Q: How does a binder grip a site where small nonpolar side chains sit among charged groups and the exposed backbone of a loop? That is the problem posed by this excisionase-like domain-containing protein.

The target: MAAQLIPLSVWAEAIFGEHKPHRNTLMNWIRNGRIRPVPRKVGREYFCKPNAEYVDPVAERIERMTNGR

The starting design, a 94-residue minibinder: MLYELFRELLEEYRRRGLSPRLLEEIERRMSSYARRFDRYMREGRFEEAEDAYNEFLAVGIEIMRKDPSARELMQELRPAVMAYARRAFRAASQ

Predicted complex (target, then binder):
């Protein structure tokens, strides 16, 4: 069964509210792999799972180091 | 259990004075997904559990978008539920 997808702008509003990033910032986050699971492009818009997260690159690097060793 | 975490937050916001009608709607629309997540996890049906968990979050987002007075509850609920689910899935993968 396919996972539920919501527009990335809706995701951003849910997490950040009035501090929702501008569209250009969201696109930059996608480009740099900061949203996990990776959003999918459907037509002209990006969609993501409701449980998607912003991934801090420093925190991700620390996690990989502790798992790799 | 996800359902218990959900109920605890609903009760906390009832004490904070969130509308009883809104809390009843939240409970009505989201409880079954929380219960299904817990059941699927116990049964080892992890794909179905993940789907229930995502539906739970999607409904919460929909409610928050329609009624901004639910925003604080939902913004507290989301990270708590996600931390719980992450821990539960990690434990199941051992």
């Amino acid at each position: 069964m396919a996972a539920q997808l919501i527009p990335l702008s809706v995701w951003a509003e849910a997490i950040f509210g009035e501090h929702k990033p501008h569209r250009n910032t969201l696109m930059n986050w996608i480009r740099n792999g900061r949203i996990r699971p990776v959003p999918r492009k459907v037509g002209r818009e990006y969609f993501c799972k409701p449980n998607a997260e912003y991934v801090d690159p420093v925190a991700e690097r620390i996690e990989r180091m502790t798992n790799g060793r | 259990m996800l359902y218990e975490l959900f109920r605890e937050l609903l009760e906390e916001y009832r004490r904070r004075g969130l509308s009883p009608r809104l809390l009843e709607e939240i409970e009505r629309r989201m409880s079954s997904y929380a219960r299904r997540f817990d059941r699927y996890m116990r049964e080892g049906r992890f794909e179905e559990a993940e789907d229930a968990y995502n539906e739970f979050l999607a409904v919460g987002i929909e409610i928050m978008r329609k009624d901004p007075s639910a925003r604080e509850l939902m913004q507290e609920l989301r990270p708590a539920v996600m931390a719980y689910a992450r821990r539960a899935f990690r434990a199941a993968s051992q």

A: It begins with a mix of packing and polar bonds. Binder helix 3 lies across the target's loop at Pro50 and Asn51 and its helix at Val10 and Ala14. Binder helix 4 reaches the same loop, and binder arginines pair with the target's Glu13 and Glu53. None of these binders has been made or assayed, so structures and binding effects alike are predictions.

Q: With that design as the incumbent, what do L57E and I61Y do together?

A: Computed binding goes down. In helix 3, Leu57 rests on the target's Pro50 and Asn51, and Ile61 on its Ala14. The mutant has no reliable placement. A charge against proline or a bulky ring against alanine could be responsible.

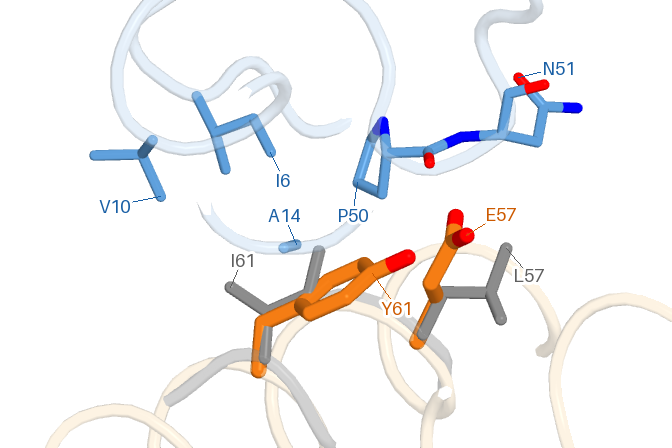
L57E and I61Y are overlaid on the earlier pose, with old side chains gray, new ones orange, and target residues including Ala14, Pro50 and Asn51 blue. In every panel, a dashed line is a polar contact in that particular model; the text counts only contacts that most of the models share.

Q: What about M64F?

A: Predicted binding is essentially unchanged. Met64, in helix 3, lies against the target's Ala14, whereas phenylalanine only grazes its Glu13. The ring seems tolerated without adding anything, and the incumbent stays.

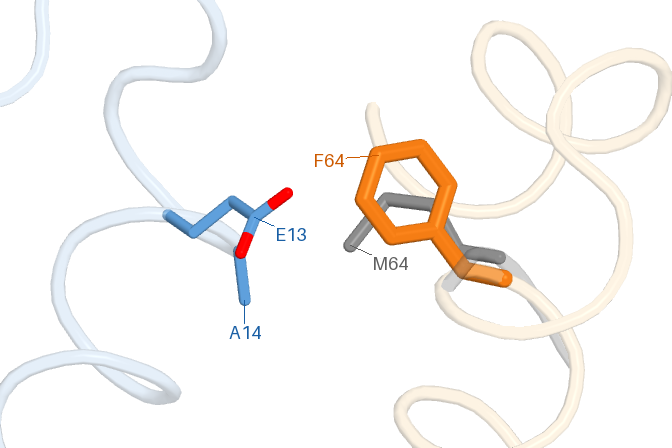
M64F is shown beside target Glu13 and Ala14.

Q: And E50W, Q75N and R78Y?

A: This mutant is less likely to bind, by the model. Binder Glu50 and Gln75 only skim the target, but Arg78, in helix 4, leans on target Ile15 and hydrogen-bonds to the backbone of target Pro50 and Ala52. Losing those bonds is a plausible cause, though the mutant's pose is uncertain and three residues change at once.

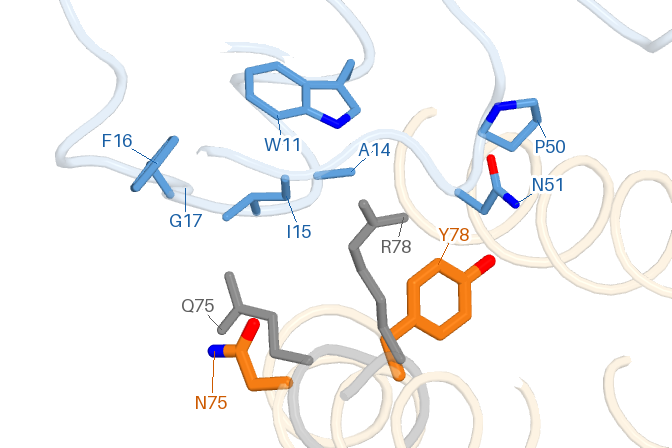
R78Y and Q75N are overlaid on the earlier pose near target Ile15, Gly17 and Pro50.

Q: What does R78F do alone?

A: Predicted binding is reduced, and no dependable pose emerges. Phenylalanine could in principle cover target Ile15, but its ring cannot donate hydrogen bonds to backbone carbonyls. That suggests the arginine's polar tip matters.

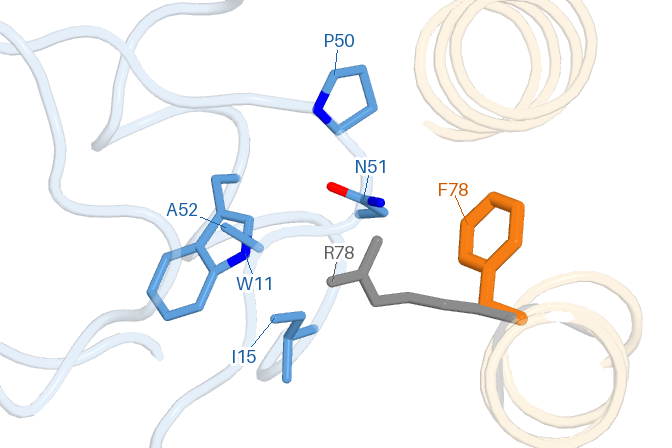
R78F is superimposed on the earlier pose by target Ile15, Pro50 and Ala52.

Q: How does M64R fare?

A: Computed binding drops. Methionine offers target Ala14 a nonpolar surface, and with arginine the complex has no settled arrangement. Since phenylalanine is tolerated here, charge is a likelier problem than size.

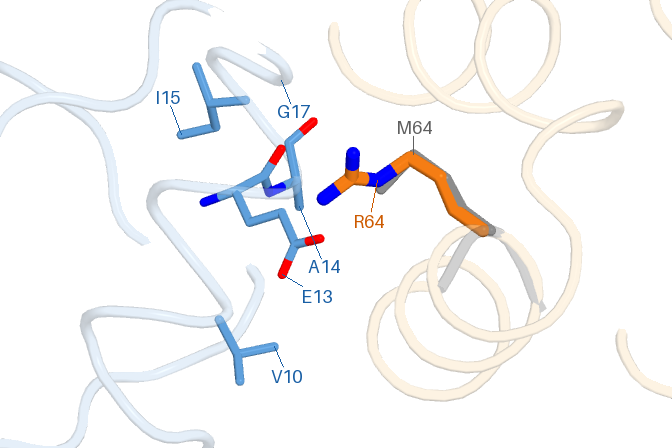
M64R is laid onto the earlier pose near target Glu13, Ala14 and Ile15.

Q: And L57F?

A: The model makes this mutant less likely to bind. Leucine fits against target Pro50 and Asn51, while the phenylalanine version cannot be placed with confidence. Both are hydrophobic, so shape probably matters against this loop.

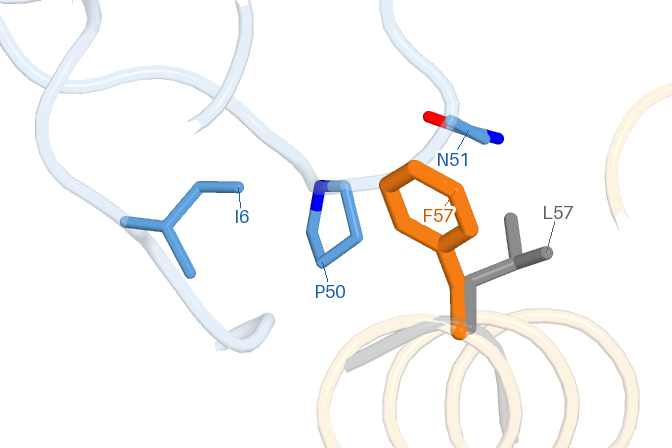
L57F is overlaid on the earlier pose with target Ile6, Pro50 and Asn51.

Q: What follows from N54D, A58Q and Q75E?

A: Predicted binding is reduced. In helix 3, Asn54 nestles against target Pro50 and Asn51 and hydrogen-bonds to the latter's backbone, while Ala58 meets target Gln4. Binder Gln75 brushes target Ala14 and Gly17. The new acids may suit these surfaces poorly, but without a trustworthy pose no single replacement can be blamed.

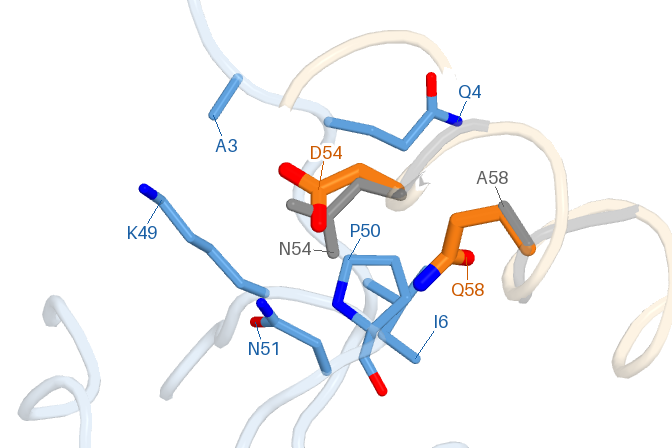
N54D and A58Q are placed on the earlier pose near target Gln4, Pro50 and Asn51.

Q: How about E48K, D51E and I61V?

A: Computed binding goes down, and the new contacts are unclear. Binder Glu48 has no lasting target contact, and Asp51 only grazes the target's Met1 and Ala3. Shortening Ile61 may loosen its fit on target Ala14, though this mutant does not isolate that effect.

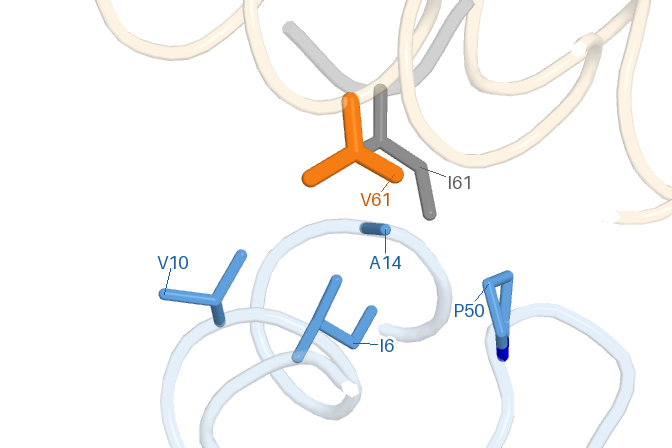
I61V appears with target Ile6, Val10, Ala14 and Pro50.

Q: What does E55S change?

A: Predicted binding stays about level. Glutamate and serine alike make only glancing contact with target Gln4, so this helix 3 position seems peripheral. The replacement is not kept.

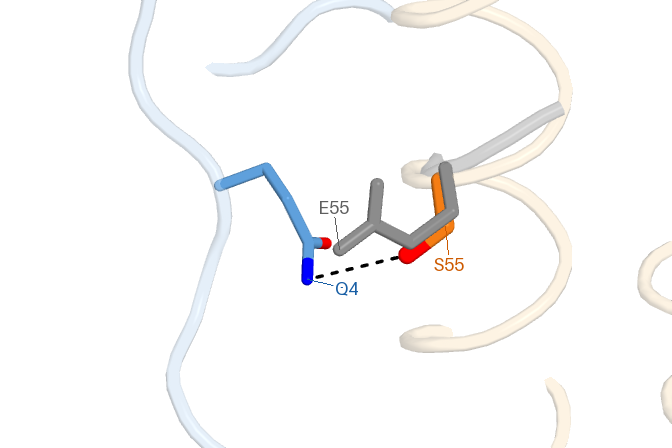
E55S is drawn next to target Gln4.

Q: And L57W with I61Y?

A: The pair is less likely to bind, by the model, and yields no convincing pose. Large rings replace the branched side chains that meet target Pro50, Asn51 and Ala14, and they may hold helix 3 away from that surface.

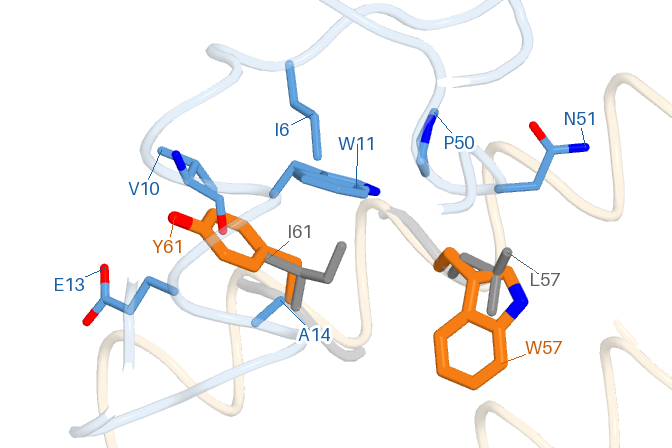
L57W and I61Y are superimposed on the earlier pose near target Ala14, Pro50 and Asn51.

Q: What about L57A, M64Y and R78W?

A: Computed binding falls, with the placement unresolved. Alanine removes most of the side chain covering target Pro50 and Asn51, tyrosine adds bulk by target Ala14, and tryptophan is unlikely to reproduce arginine's bonds to the loop backbone. Any of these could contribute.

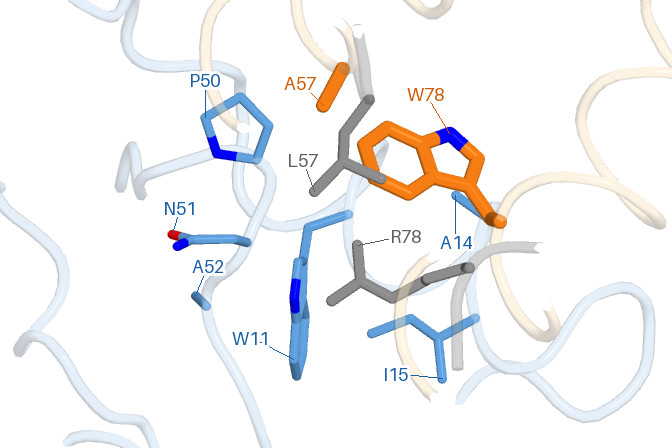
R78W and L57A are shown with target Ile15, Pro50, Asn51 and Ala52.

Q: What happens with Y53L?

A: Predicted binding is greatly improved, and this mutant becomes the incumbent. Tyr53, in helix 3, presses on target Asn51. Leucine hardly reaches that residue, but binder Glu50 gains a hydrogen bond to it. Perhaps removing the ring lets a better polar partner approach the asparagine.

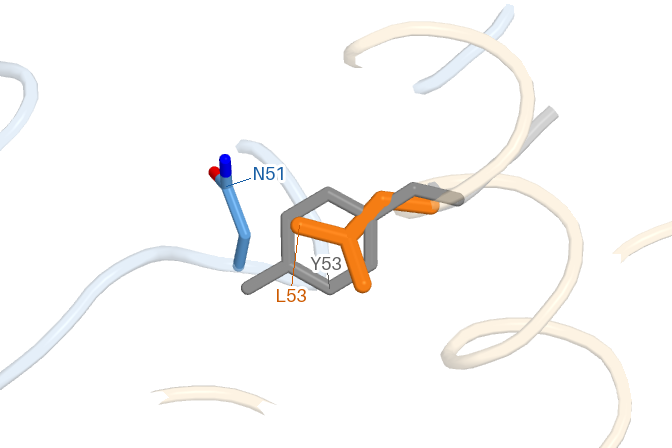
Y53L is shown beside target Asn51.

Q: On that background, what do F6L, M64L and Y84H do?

A: Computed binding goes up, and all three are carried forward. Leu64 keeps methionine's nonpolar contact with target Ala14. Binder positions 6, in helix 1, and 84, in helix 4, have no persistent target contact before or after. The target's Glu53 switches its salt bridge from binder Arg86 to Arg78, and binder Arg90 gains one with target Glu63. That rearrangement may help, but the credit cannot be divided among the replacements.

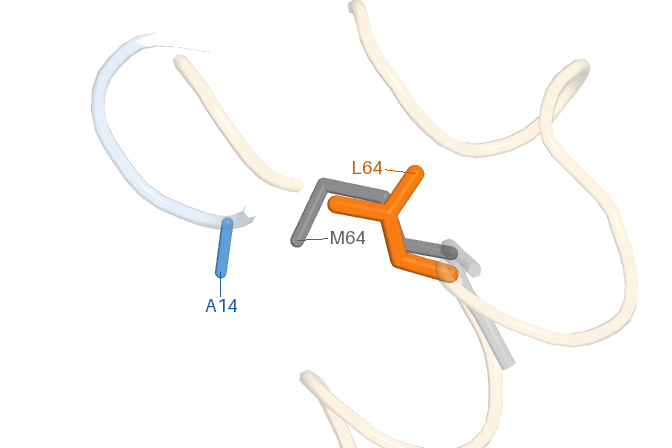
M64L appears next to target Ala14.

Q: And L9K with M74F?

A: This mutant is more likely to bind, by the model, and takes over as incumbent. Neither position 9, in helix 1, nor 74, in helix 4, steadily touches the target in either form. The contacts do not explain the gain.

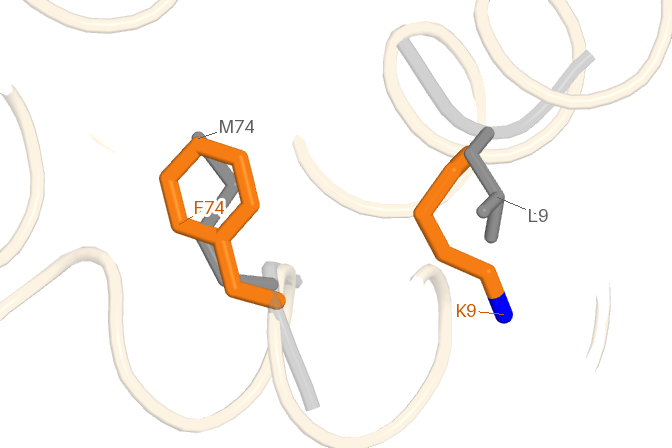
L9K and M74F are shown with no target residue near enough to draw.

Q: How do N54I and M82R fare?

A: Predicted binding is sharply reduced, leaving no reliable pose. Isoleucine's side chain cannot make Asn54's hydrogen bond to the backbone of target Asn51. Arginine puts a charge where Met82, in helix 4, lies over target Asn51 and Glu53. Either could upset the hold on the loop.

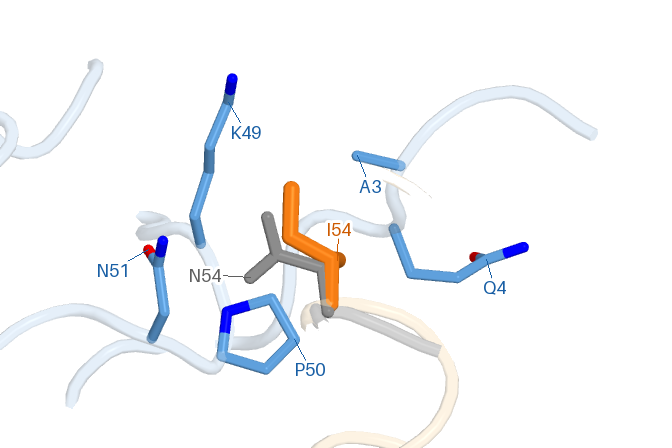
N54I is overlaid on the earlier pose near target Lys49, Pro50 and Asn51.

Q: What about D51W, R65F and M82R?

A: Computed binding goes down steeply. In the incumbent, Asp51 skims target Met1 and Ala3, Arg65 rests on target Val10, and Met82 covers the loop. The mutant's contacts are uncertain. M82R is common to this loss and the previous one, which makes it suspect without isolating it.

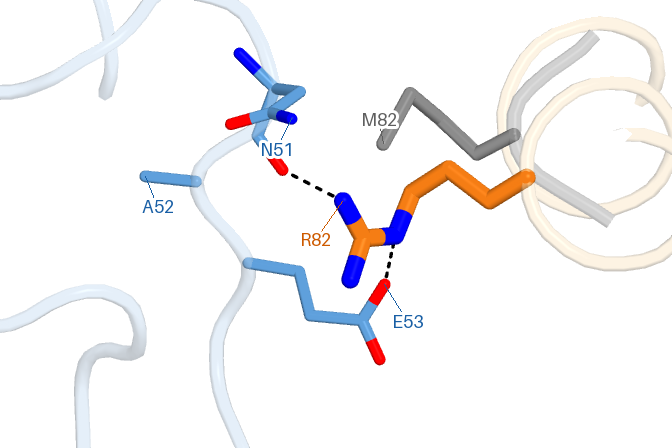
M82R is drawn with target Asn51, Ala52 and Glu53.

Q: What does I61V do by itself?

A: Predicted binding is reduced. Isoleucine sits against target Ala14, whereas valine only brushes the target's Ile6, Val10 and Ala14. Binder Ala58 also loses its contact with target Pro50. Isoleucine's extra carbon apparently helps seat the helix.

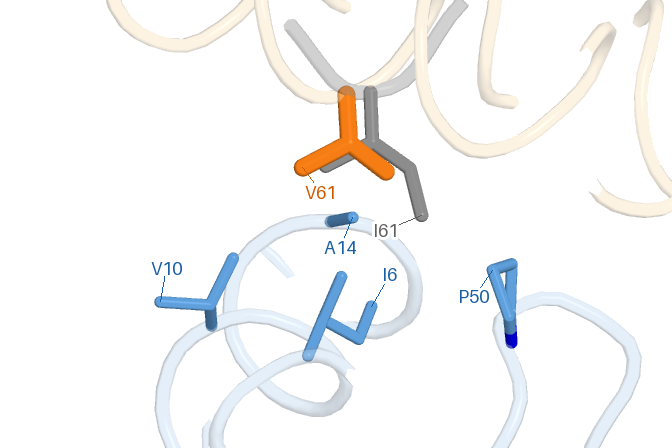
I61V is shown among target Ile6, Val10, Ala14 and Pro50.

Q: And A58I with R78H?

A: The mutant is far less likely to bind, by the model. Ile58 keeps alanine's contact with target Pro50 and adds target Gln4. His78 still meets target Ile15 but lacks arginine's backbone hydrogen bonds and its salt bridge to target Glu53. The binder shifts, its Leu64 leaving target Ala14 as its Glu50 pairs with target Lys49. The lost bonds probably matter, though added bulk at 58 may too.

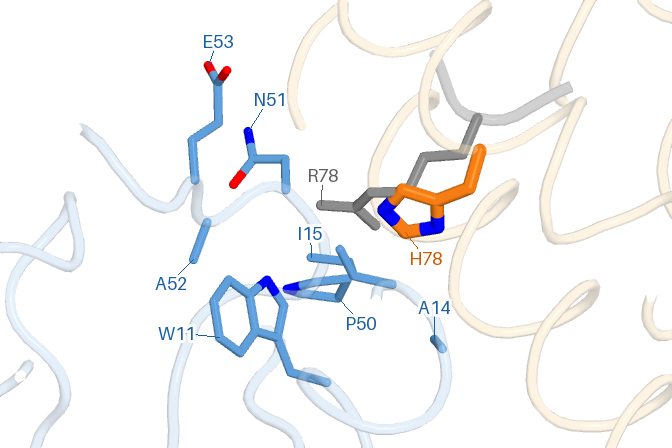
R78H appears with target Ile15, Pro50, Ala52 and Glu53.

Q: What about N54D alone?

A: Computed binding goes down by a wide margin. Aspartate forms a salt bridge with target Lys49 and a hydrogen bond to target Asn51, but gives up asparagine's backbone bond and its close fit on target Pro50 and Asn51. An amide can donate a hydrogen bond and a carboxylate cannot, which may be why the new charge pair fails to compensate.

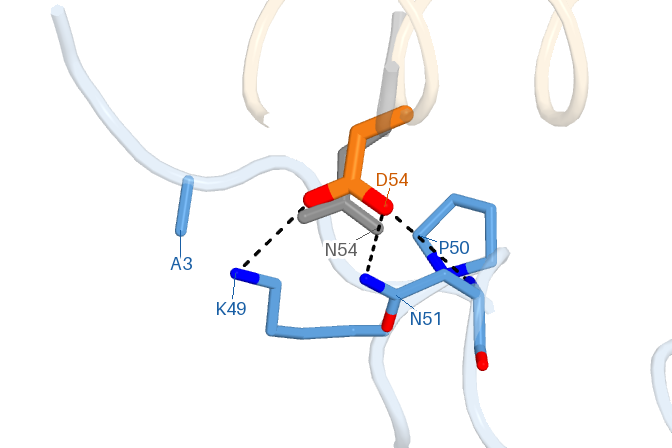
N54D is shown with target Ala3, Lys49, Pro50 and Asn51.

Q: Which design comes out best?

A: The one carrying F6L, L9K, Y53L, M64L, M74F and Y84H. Its predicted binding is greatly improved over the start, and its interface is modelled with confidence.

Its sequence: MLYELLREKLEEYRRRGLSPRLLEEIERRMSSYARRFDRYMREGRFEEAEDALNEFLAVGIEILRKDPSARELFQELRPAVMAHARRAFRAASQ

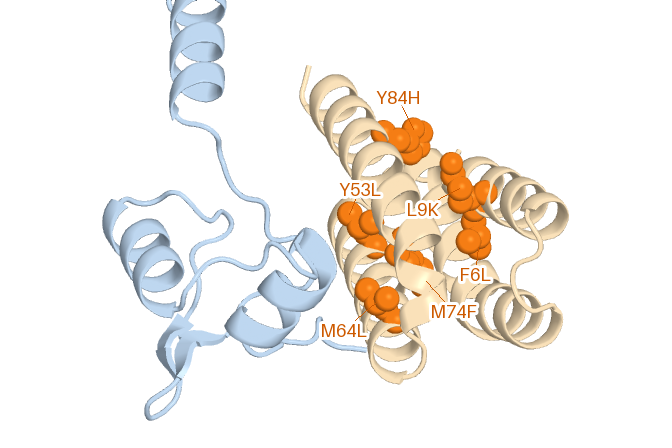
The whole final complex shows the target in pale blue and the binder in pale orange, with side chains that differ from the start as orange spheres.

Q: What does this target want from a binder?

A: The predictions favor hydrogen-bond donors aimed at the target's loop backbone, namely binder Asn54 and Arg78, the latter also pairing with target Glu53. Around them they favor aliphatic packing: Leu57 on target Pro50 and Asn51, and Ile61 with a nonpolar residue at 64 on target Ala14. At binder position 53, leucine is much preferred to tyrosine. The best design also keeps Ala58 on target Pro50, Arg65 on target Val10, Arg71 bonded to the backbone of target Glu13, and Met82 over the loop, though none is varied alone.

The predictions disfavor an acid at binder position 54, an aromatic ring at 57 or 78, a shorter side chain at 61 and a positive charge at 64.